# Editing a nanobody against a mycobacterial DUF3060 protein

Target, a DUF3060 domain-containing protein from Mycobacterium: MNYGSMGTTTNLDCATGKSLNVAGSDNTLTVTGSCSTVNIGGTNNKITLDKVEKRITVLGMNNTITYKDGDPKVDNLGSDNTINKGS

Starting nanobody, numbered sequentially: QVQLQESGGGLVQAGGSLRLSCAASGSVFRILLMGWYRQAPGKQRELLASIFANGRKSYADSVKDRFTISRDNAKNTVYLQINSLKPEDTAVYYCNSEGSDPYHNAYFYWGQGTQVTVSS

Predicted structure:
């Protein structure tokens, strides 16, 4: 599942085990279900995920990622990104 | 489909400069940002600089005084000027592009890389 835009607010659903790739800027995304892998590029995206199982990779800048459940590997390869577990 | 081709790498003496180029070709819907990364042997790939569709630039703290990213919109080409090179700058340098279509599908593209080798 690939999402890329500028300045959008939307809901996405990983259902059971989909992977998510995000690009673009200034998006606010609410992601339901259980994601397998999550890759975040782009800038100033705010992403809240219900669950991530395997991996989160962040290559962009100034992104804020919050996942409520799971114990994924986290690769923060970008700049000024915030990746937290929490509600 | 977008293809990215890096050029401008090579062998250079410490203190020297290089200008790297990344040309984008193929079917391009909308490029949202382009960036330069590098990967030294045995290390993880690291972001160096990004340039966005609106012209905003960002740099990693480690290179902000020596590296400059720029863009030629007419040529769909992004440049990285790398000055005051040190042996620790030796790496493969990669161009990256993020784009989207009118339906908000994201597209991620990487070049094959260009080698920069800095001798002491």
């Amino acid at each position: 599942m690939n999402y890329g835009s500028m300045g959008t607010t939307t809901n996405l659903d990983c259902a059971t085990g989909k992977s998510l790739n995000v690009a673009g800027s200034d998006n606010t995304l609410t992601v339901t279900g259980s994601c397998s892998t999550v890759n975040i590029g782009g800038t100033n995206n705010k992403i809240t995920l219900d669950k991530v199982e395997k991996r989160i990779t962040v290559l962009g800048m100034n992104n804020t990622i919050t996942y409520k459940d799971g114990d994924p590997k986290v690769d923060n390869l970008g700049s000024d990104n915030t990746i937290n577990k929490g509600s | 489909q977008v293809q990215l081709q890096e050029s401008g790498g090579g062998l250079v003496q410490a203190g020297g400069s290089l200008r790297l180029s990344c040309a984008a070709s193929g079917s391009v819907f909308r490029i949202l940002l382009m960036g330069w990364y590098r990967q030294a042997p045995g290390k993880q790939r690291e972001l160096l600089a990004s340039i966005f569709a609106n012209g905003r630039k960002s740099y990693a703290d480690s290179v902000k005084d020596r590296f400059t990213i720029s863009r030629d919109n007419a040529k769909n080409t992004v440049y990285l000027q790398i000055n005051s090179l040190k042996p620790e700058d030796t790496a493969v340098y990669y161009c990256n592009s993020e784009g989207s279509d009118p339906y908000h599908n994201a597209y991620f593209y990487w070049g094959q890389g260009t080698q920069v080798t800095v001798s002491s």

All structures and outcomes here were computed by a prediction model, and real binding may differ.

## 1. E98->L/A106->Y/F108->Y

In the binder's CDR3, E98 lay against target A23 and G41 and hydrogen-bonded to the G42 backbone. A106 touched target N2 and Y3, and F108 covered target N21 through A23.

The variant scored below the starting design and had no reliable pose. Leucine cannot make glutamate's hydrogen bond, and the tyrosines may have crowded the interface, but the effects could not be separated.

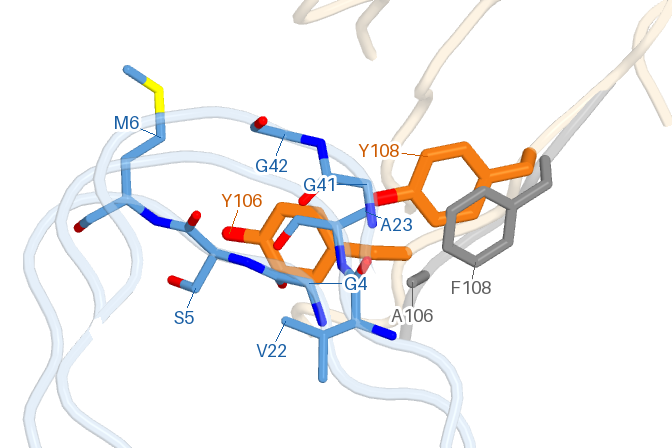
A106->Y/F108->Y overlaid on the earlier pose near target G4, V22 and A23, with old side chains gray, new ones orange and target residues blue. Dashes in these pictures mark polar contacts in a single prediction; a bond that most other predictions lack is treated as absent in the text.

## 2. G99->T

Binder G99, in CDR3, had no consistent contact with the target.

The variant scored about level with the start, which remained the running best. T99 made no steady contact either. Binder L47 gained a backbone hydrogen bond to target L77 while binder S100 lost target G4, changes that may have offset each other.

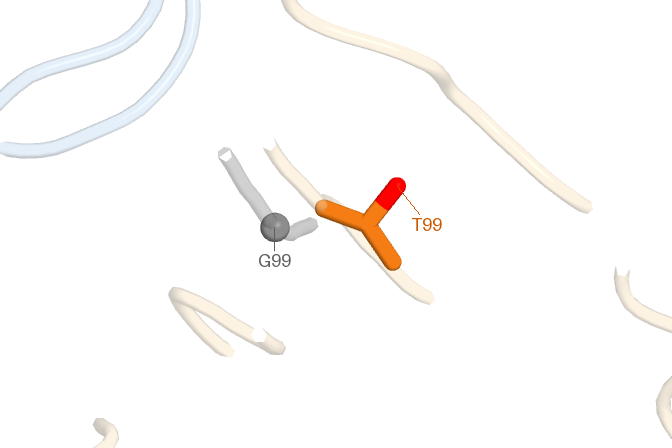
G99->T, with no target residue close enough to draw.

## 3. L32->V/R56->V/S58->T/G99->Y

Binder L32, in CDR1, rested on target M6, A23 and G24. In CDR2, R56 grazed target T43 and N62, and S58 met target M61. G99 had no regular partner.

This combination scored below the running best and could not be placed with confidence. Valine's shorter reach at 32 or 56 was one possible cause.

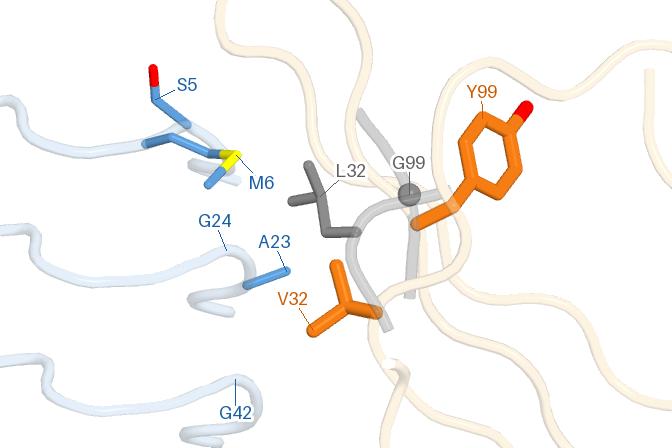
L32->V/G99->Y near target M6, A23 and G24.

## 4. L32->Y/S50->D/F52->V/N105->D

Besides L32 on its M6 patch, this variant altered CDR2's F52, which leaned on target T43. Binder S50 only brushed target M61, and binder N105 brushed target N2 and G4.

It scored below the running best, with an uncertain pose. Two new carboxylates beside uncharged target residues may have been costly to shield from water.

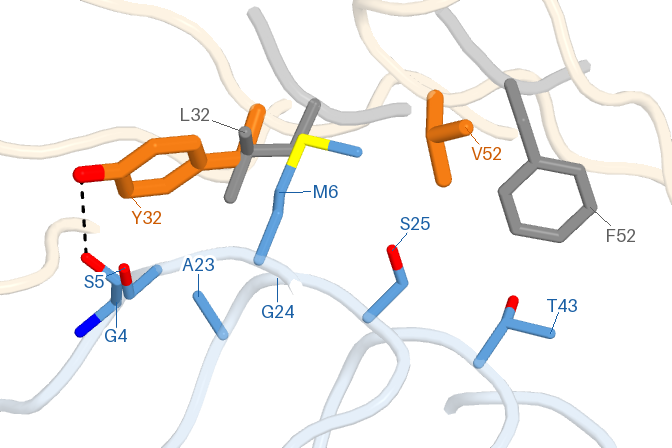
L32->Y/F52->V near target M6, S25 and T43.

## 5. L32->I/L33->F/S100->P/F108->S

Binder L32 and F108 both touched target A23, while L33 sat on target G42 and S100 on target G4.

Again the variant scored below the running best, and no dependable pose emerged. Serine gave up F108's broad nonpolar face and proline restricted the loop backbone, so either could have contributed.

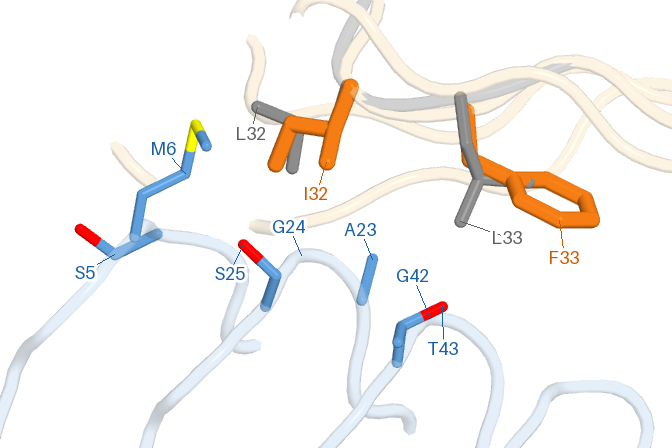
L32->I/L33->F overlaid on the earlier pose near target M6, A23 and G42.

## 6. K57->T/S58->E/H104->G/A106->G

Binder K57 had no stable contact, and S58 touched target M61. H104 lay against target Y3 and S5, hydrogen-bonding to S5 and, backbone to backbone, to G4. A106 met target N2 and Y3.

The variant scored above the start and became the running best, carrying all four edits forward.

T57 stayed clear of the target, and E58 kept the M61 contact. G104 retained only the G4 backbone bond, which needs no side chain, and G106 skimmed target N2 through G4 and A23. Binder N105 now met target N2, and F108 also reached target N39, G41 and L59. In the framework, Y37 moved its hydrogen bond from the backbone of target L59 to G60, and L47 gained a backbone bond to target L77. Binder L32 lost target G24, and L33 loosened from G42.

The glycines may have let CDR3 settle more comfortably against the target's strands, though no edit was tested alone.

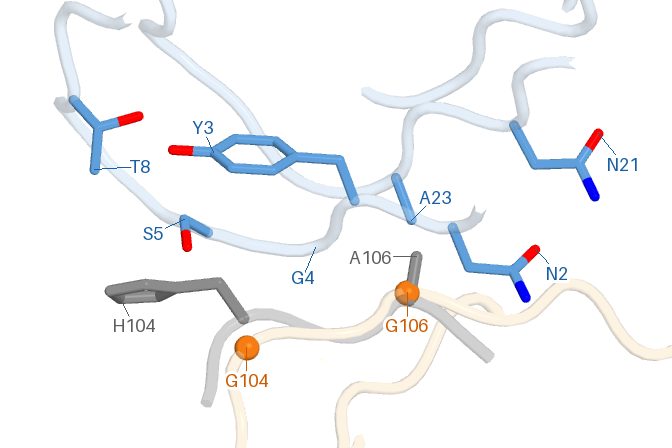
H104->G/A106->G near target N2, Y3, G4 and S5.

## 7. L33->V

Binder L33 now made only light contact with target S25 and G42.

Valine scored below the running best. It brushed the same residues, and binder L32 regained target G24, so the contacts did not explain the drop.

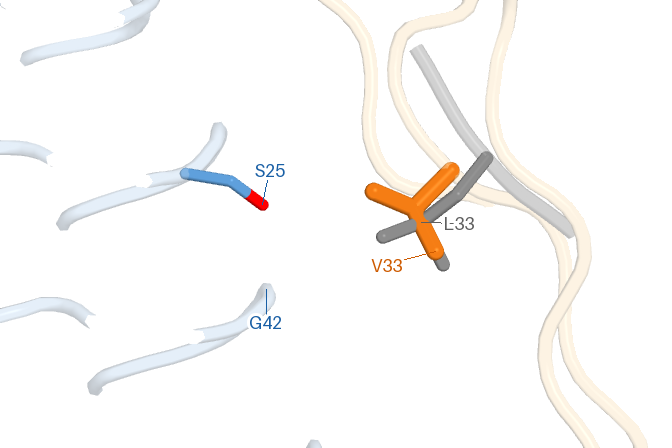
L33->V near target S25 and G42.

## 8. L33->I/G99->Y/F108->L

Binder L33 grazed target S25 and G42, and G99 grazed target A23. F108 spread across target N21 through A23, N39, G41 and L59.

The variant scored below the running best. I33 sat firmly on target G24 and G42, and binder L32 regained G24, but Y99 found no partner and L108 only skimmed part of the ring's former patch. Losing that broad aromatic contact plausibly outweighed the gains.

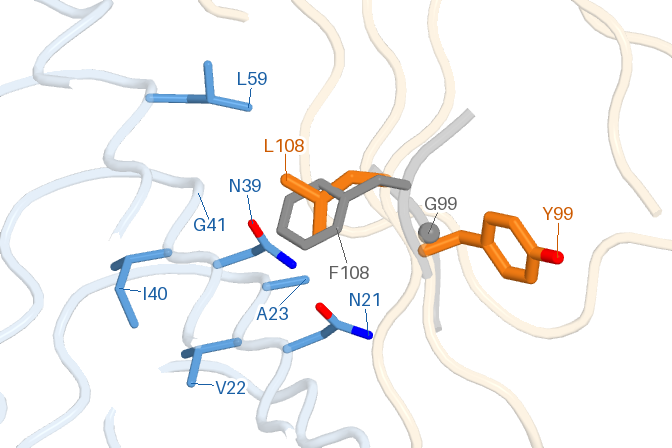
F108->L/G99->Y near target V22, A23, G41 and L59.

## 9. L33->P/F52->L/E58->T/S100->A

Binder L33 was at the edge of target S25 and G42. F52, E58 and S100 touched target T43, M61 and G4, respectively.

These edits scored far below the running best and left the pose unresolved. Proline removes a backbone hydrogen-bond donor and may have distorted the end of CDR1, but it was one change of four.

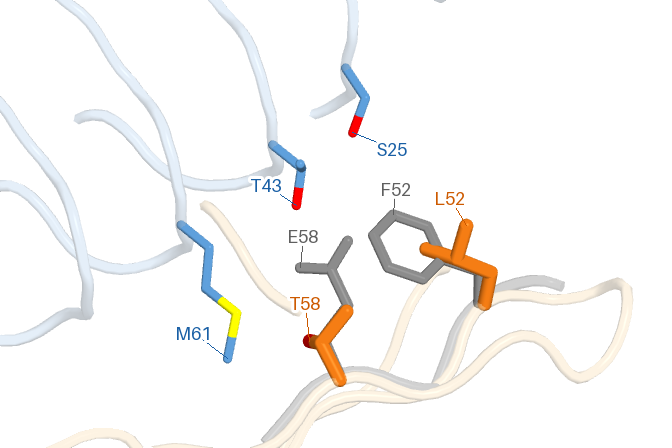
F52->L/E58->T overlaid on the earlier pose near target S25, T43 and M61.

## 10. L32->F/Y107->F/F108->P

Binder L32 rested on target A23, Y107 brushed target N2 and A23, and F108 covered its wide patch from target V22 to L59.

The variant scored far below the running best, without a trustworthy pose. Proline could hardly have covered the same area as phenylalanine, making it a likely contributor.

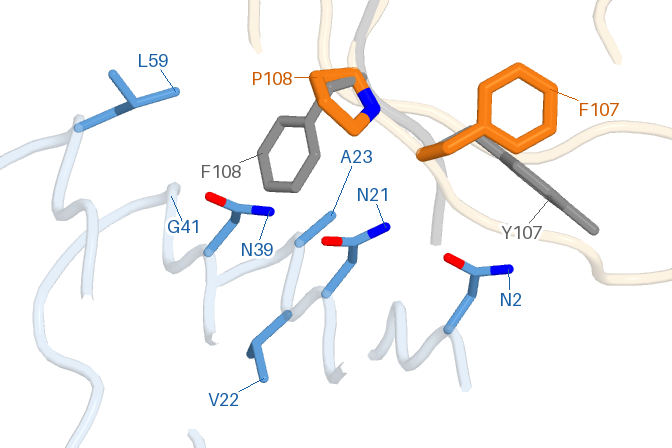
F108->P/Y107->F overlaid on the earlier pose near target N2, V22, A23 and L59.

## 11. G106->N

Binder G106 passed lightly over target N2, Y3, G4 and A23.

This single edit scored far below the running best, and the model could no longer place the binder reliably. There may have been little room here: the start accommodated alanine, but asparagine is larger and needs polar partners.

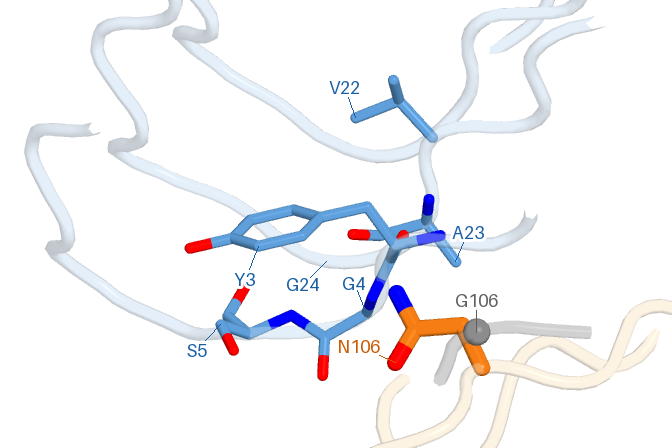
G106->N overlaid on the earlier pose near target Y3, G4 and A23.

## 12. R56->N

Binder R56 only just reached target T43.

Asparagine scored far below the running best and gave no confident placement. So faint a contact did not account for the loss, although arginine's length or positive charge may have mattered.

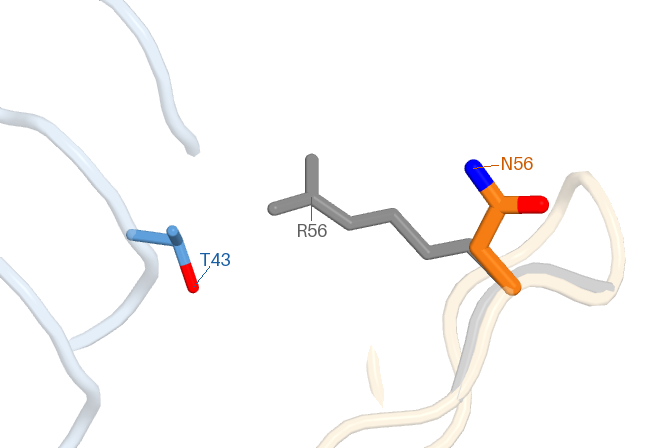
R56->N overlaid on the earlier pose near target T43.

## 13. L32->R/E58->Y/G106->L

Binder L32 touched target A23, E58 touched target M61, and G106 skirted the target's first strand.

The trio scored far below the running best, with no convincing pose. Bulk at 106 fitted the crowding idea, and putting a charge beside nonpolar A23 could also have hurt.

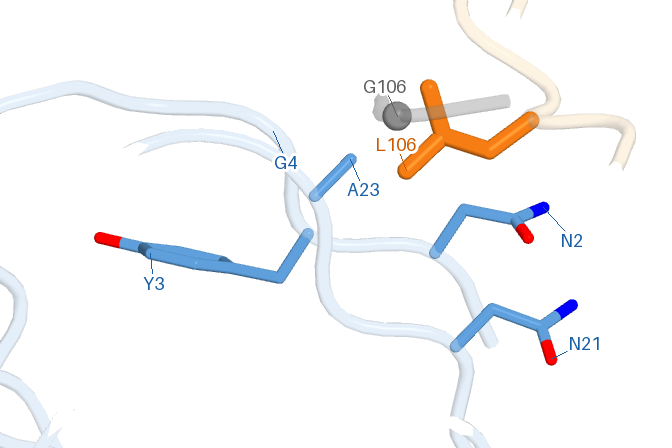
G106->L near target N2, Y3, G4 and A23.

## 14. R56->K/Y59->H/Y107->W

All three original binder residues had marginal contacts: R56 with target T43, Y59 with target M61, and Y107 with target N2 and A23.

The variant scored far below the running best, and its pose was uncertain. Keeping a positive charge at 56 was not enough in this combination, though either ring swap could have been responsible.

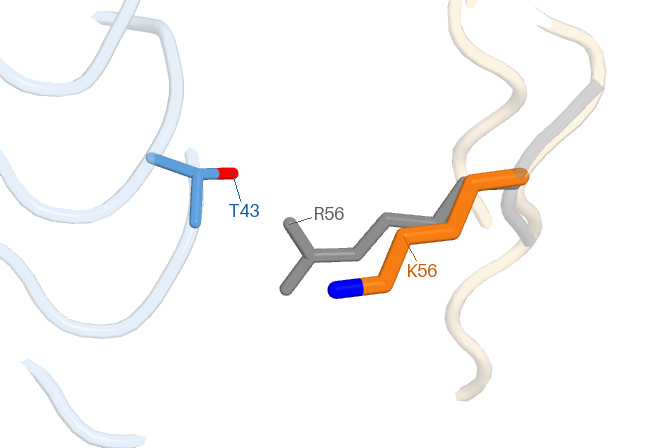
R56->K overlaid on the earlier pose near target T43.

## 15. L32->Y/G106->Q/F108->D

Binder L32 and F108 both lay on target A23, with G106 just brushing it.

This set scored far below the running best and had no settled pose. It enlarged 106 and put a carboxylate on a largely nonpolar patch, both plausible penalties.

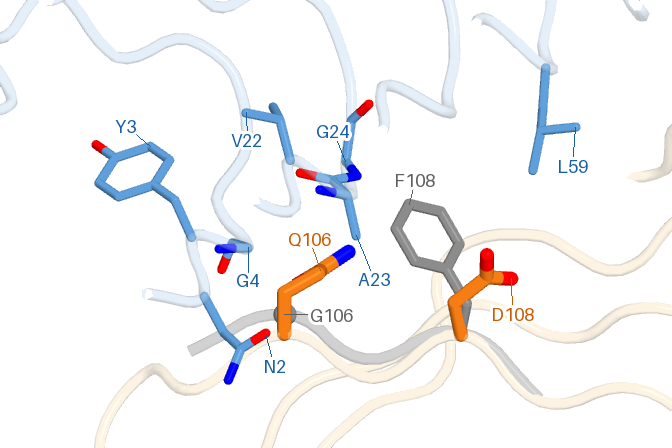
F108->D/G106->Q overlaid on the earlier pose near target G4, V22, A23 and L59.

## 16. F29->Y/F52->I/A53->S

Binder F29 in CDR1 and A53 in CDR2 had no lasting target contacts, while F52 leaned on target T43.

The variant scored far above the running best and replaced it, with all three edits kept. I52 lay against target M6 and S25, S53 grazed M6, and Y29 stayed out of contact. Binder L32 and L33 recovered target G24 and G42, and binder R56 hydrogen-bonded to target T43.

Isoleucine suits methionine's nonpolar side chain, and removing the ring may have opened T43 to the arginine. No variant isolated that edit, however, and valine and leucine had appeared at 52 in lower-scoring combinations.

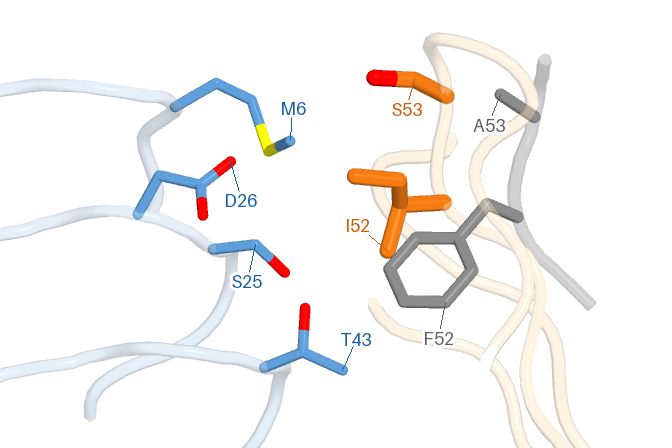
F52->I/A53->S near target M6, S25, D26 and T43.

## 17. G106->R

Binder G106 still skimmed target N2 through G4 and A23.

Arginine scored far below the new running best, and no reliable pose was found. As with asparagine, a lack of room was the likely reason.

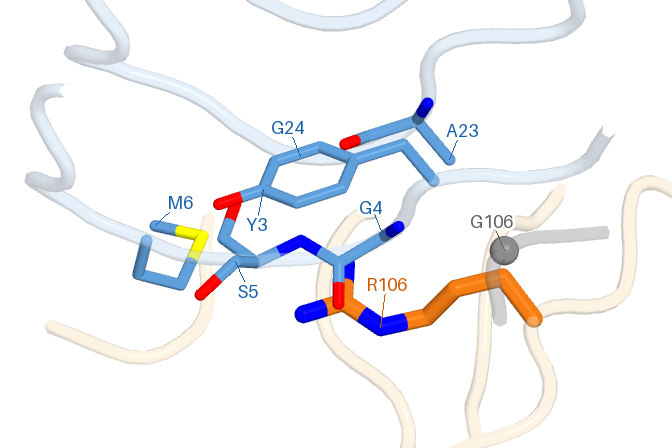
G106->R overlaid on the earlier pose near target Y3, G4 and A23.

## 18. G99->T

Binder G99 now lightly touched target A23.

The variant scored far above the running best, and the edit was kept. T99 made the same light contact, so its contacts did not explain the gain. Threonine may have stiffened a CDR3 that now held glycines at 104 and 106. The same edit had made no real difference in variant 2, so its value depended on the surrounding sequence.

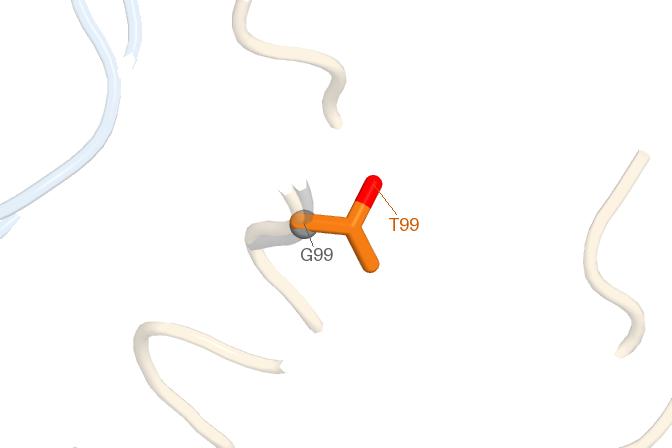
G99->T, with no target residue near enough to show.

## The overall best

Variant 18 scored far above the start and had a confidently predicted interface. It carried F29->Y/F52->I/A53->S/K57->T/S58->E/G99->T/H104->G/A106->G.

Final sequence: QVQLQESGGGLVQAGGSLRLSCAASGSVYRILLMGWYRQAPGKQRELLASIISNGRTEYADSVKDRFTISRDNAKNTVYLQINSLKPEDTAVYYCNSETSDPYGNGYFYWGQGTQVTVSS

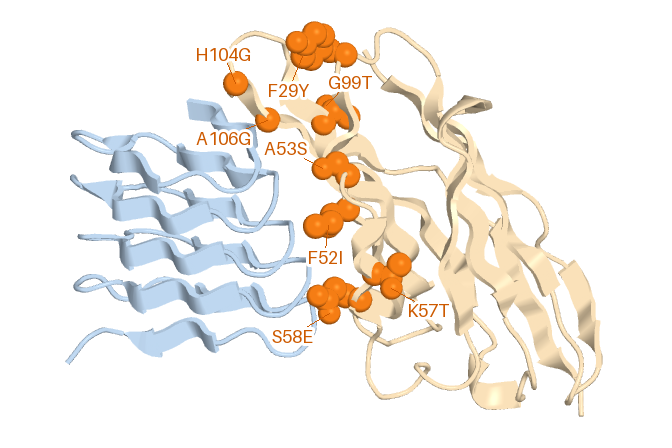
The whole final complex, with the target pale blue, the binder pale orange and side chains that differ from the start as orange spheres.

## What the target wants

The predictions favored nonpolar side chains over a target surface rich in glycine and other small residues. Binder L32 covered target G4, M6, A23 and G24, L33 covered G42, and I52 met M6 and S25. Aromatic F108 spanned target V22, A23, G41 and L59. Every variant replacing L32 or F108 scored lower, though always with other edits present.

Favored polar groups had specific partners. Binder E98 hydrogen-bonded to the backbone of target G24 and G42, and G104 paired with the backbone of target G4. R56 bonded to target T43 and formed a salt bridge with D26, while the long E58 side chain lay along target T43 and M61.

The framework also carried the interface. Binder Y37 and W110 rested on target L59, with Y37 bonding to the G60 backbone. Binder Q44 and L47 held the target's L77 and G78 loop. Binder D61 remained near target D80, a possible repulsion that went untested.

The predictions favored glycine at 106 and, in the final background, threonine at 99. The clearest things to avoid, each shown by single edits, were asparagine or arginine at 106, asparagine in place of R56, and valine in place of L33.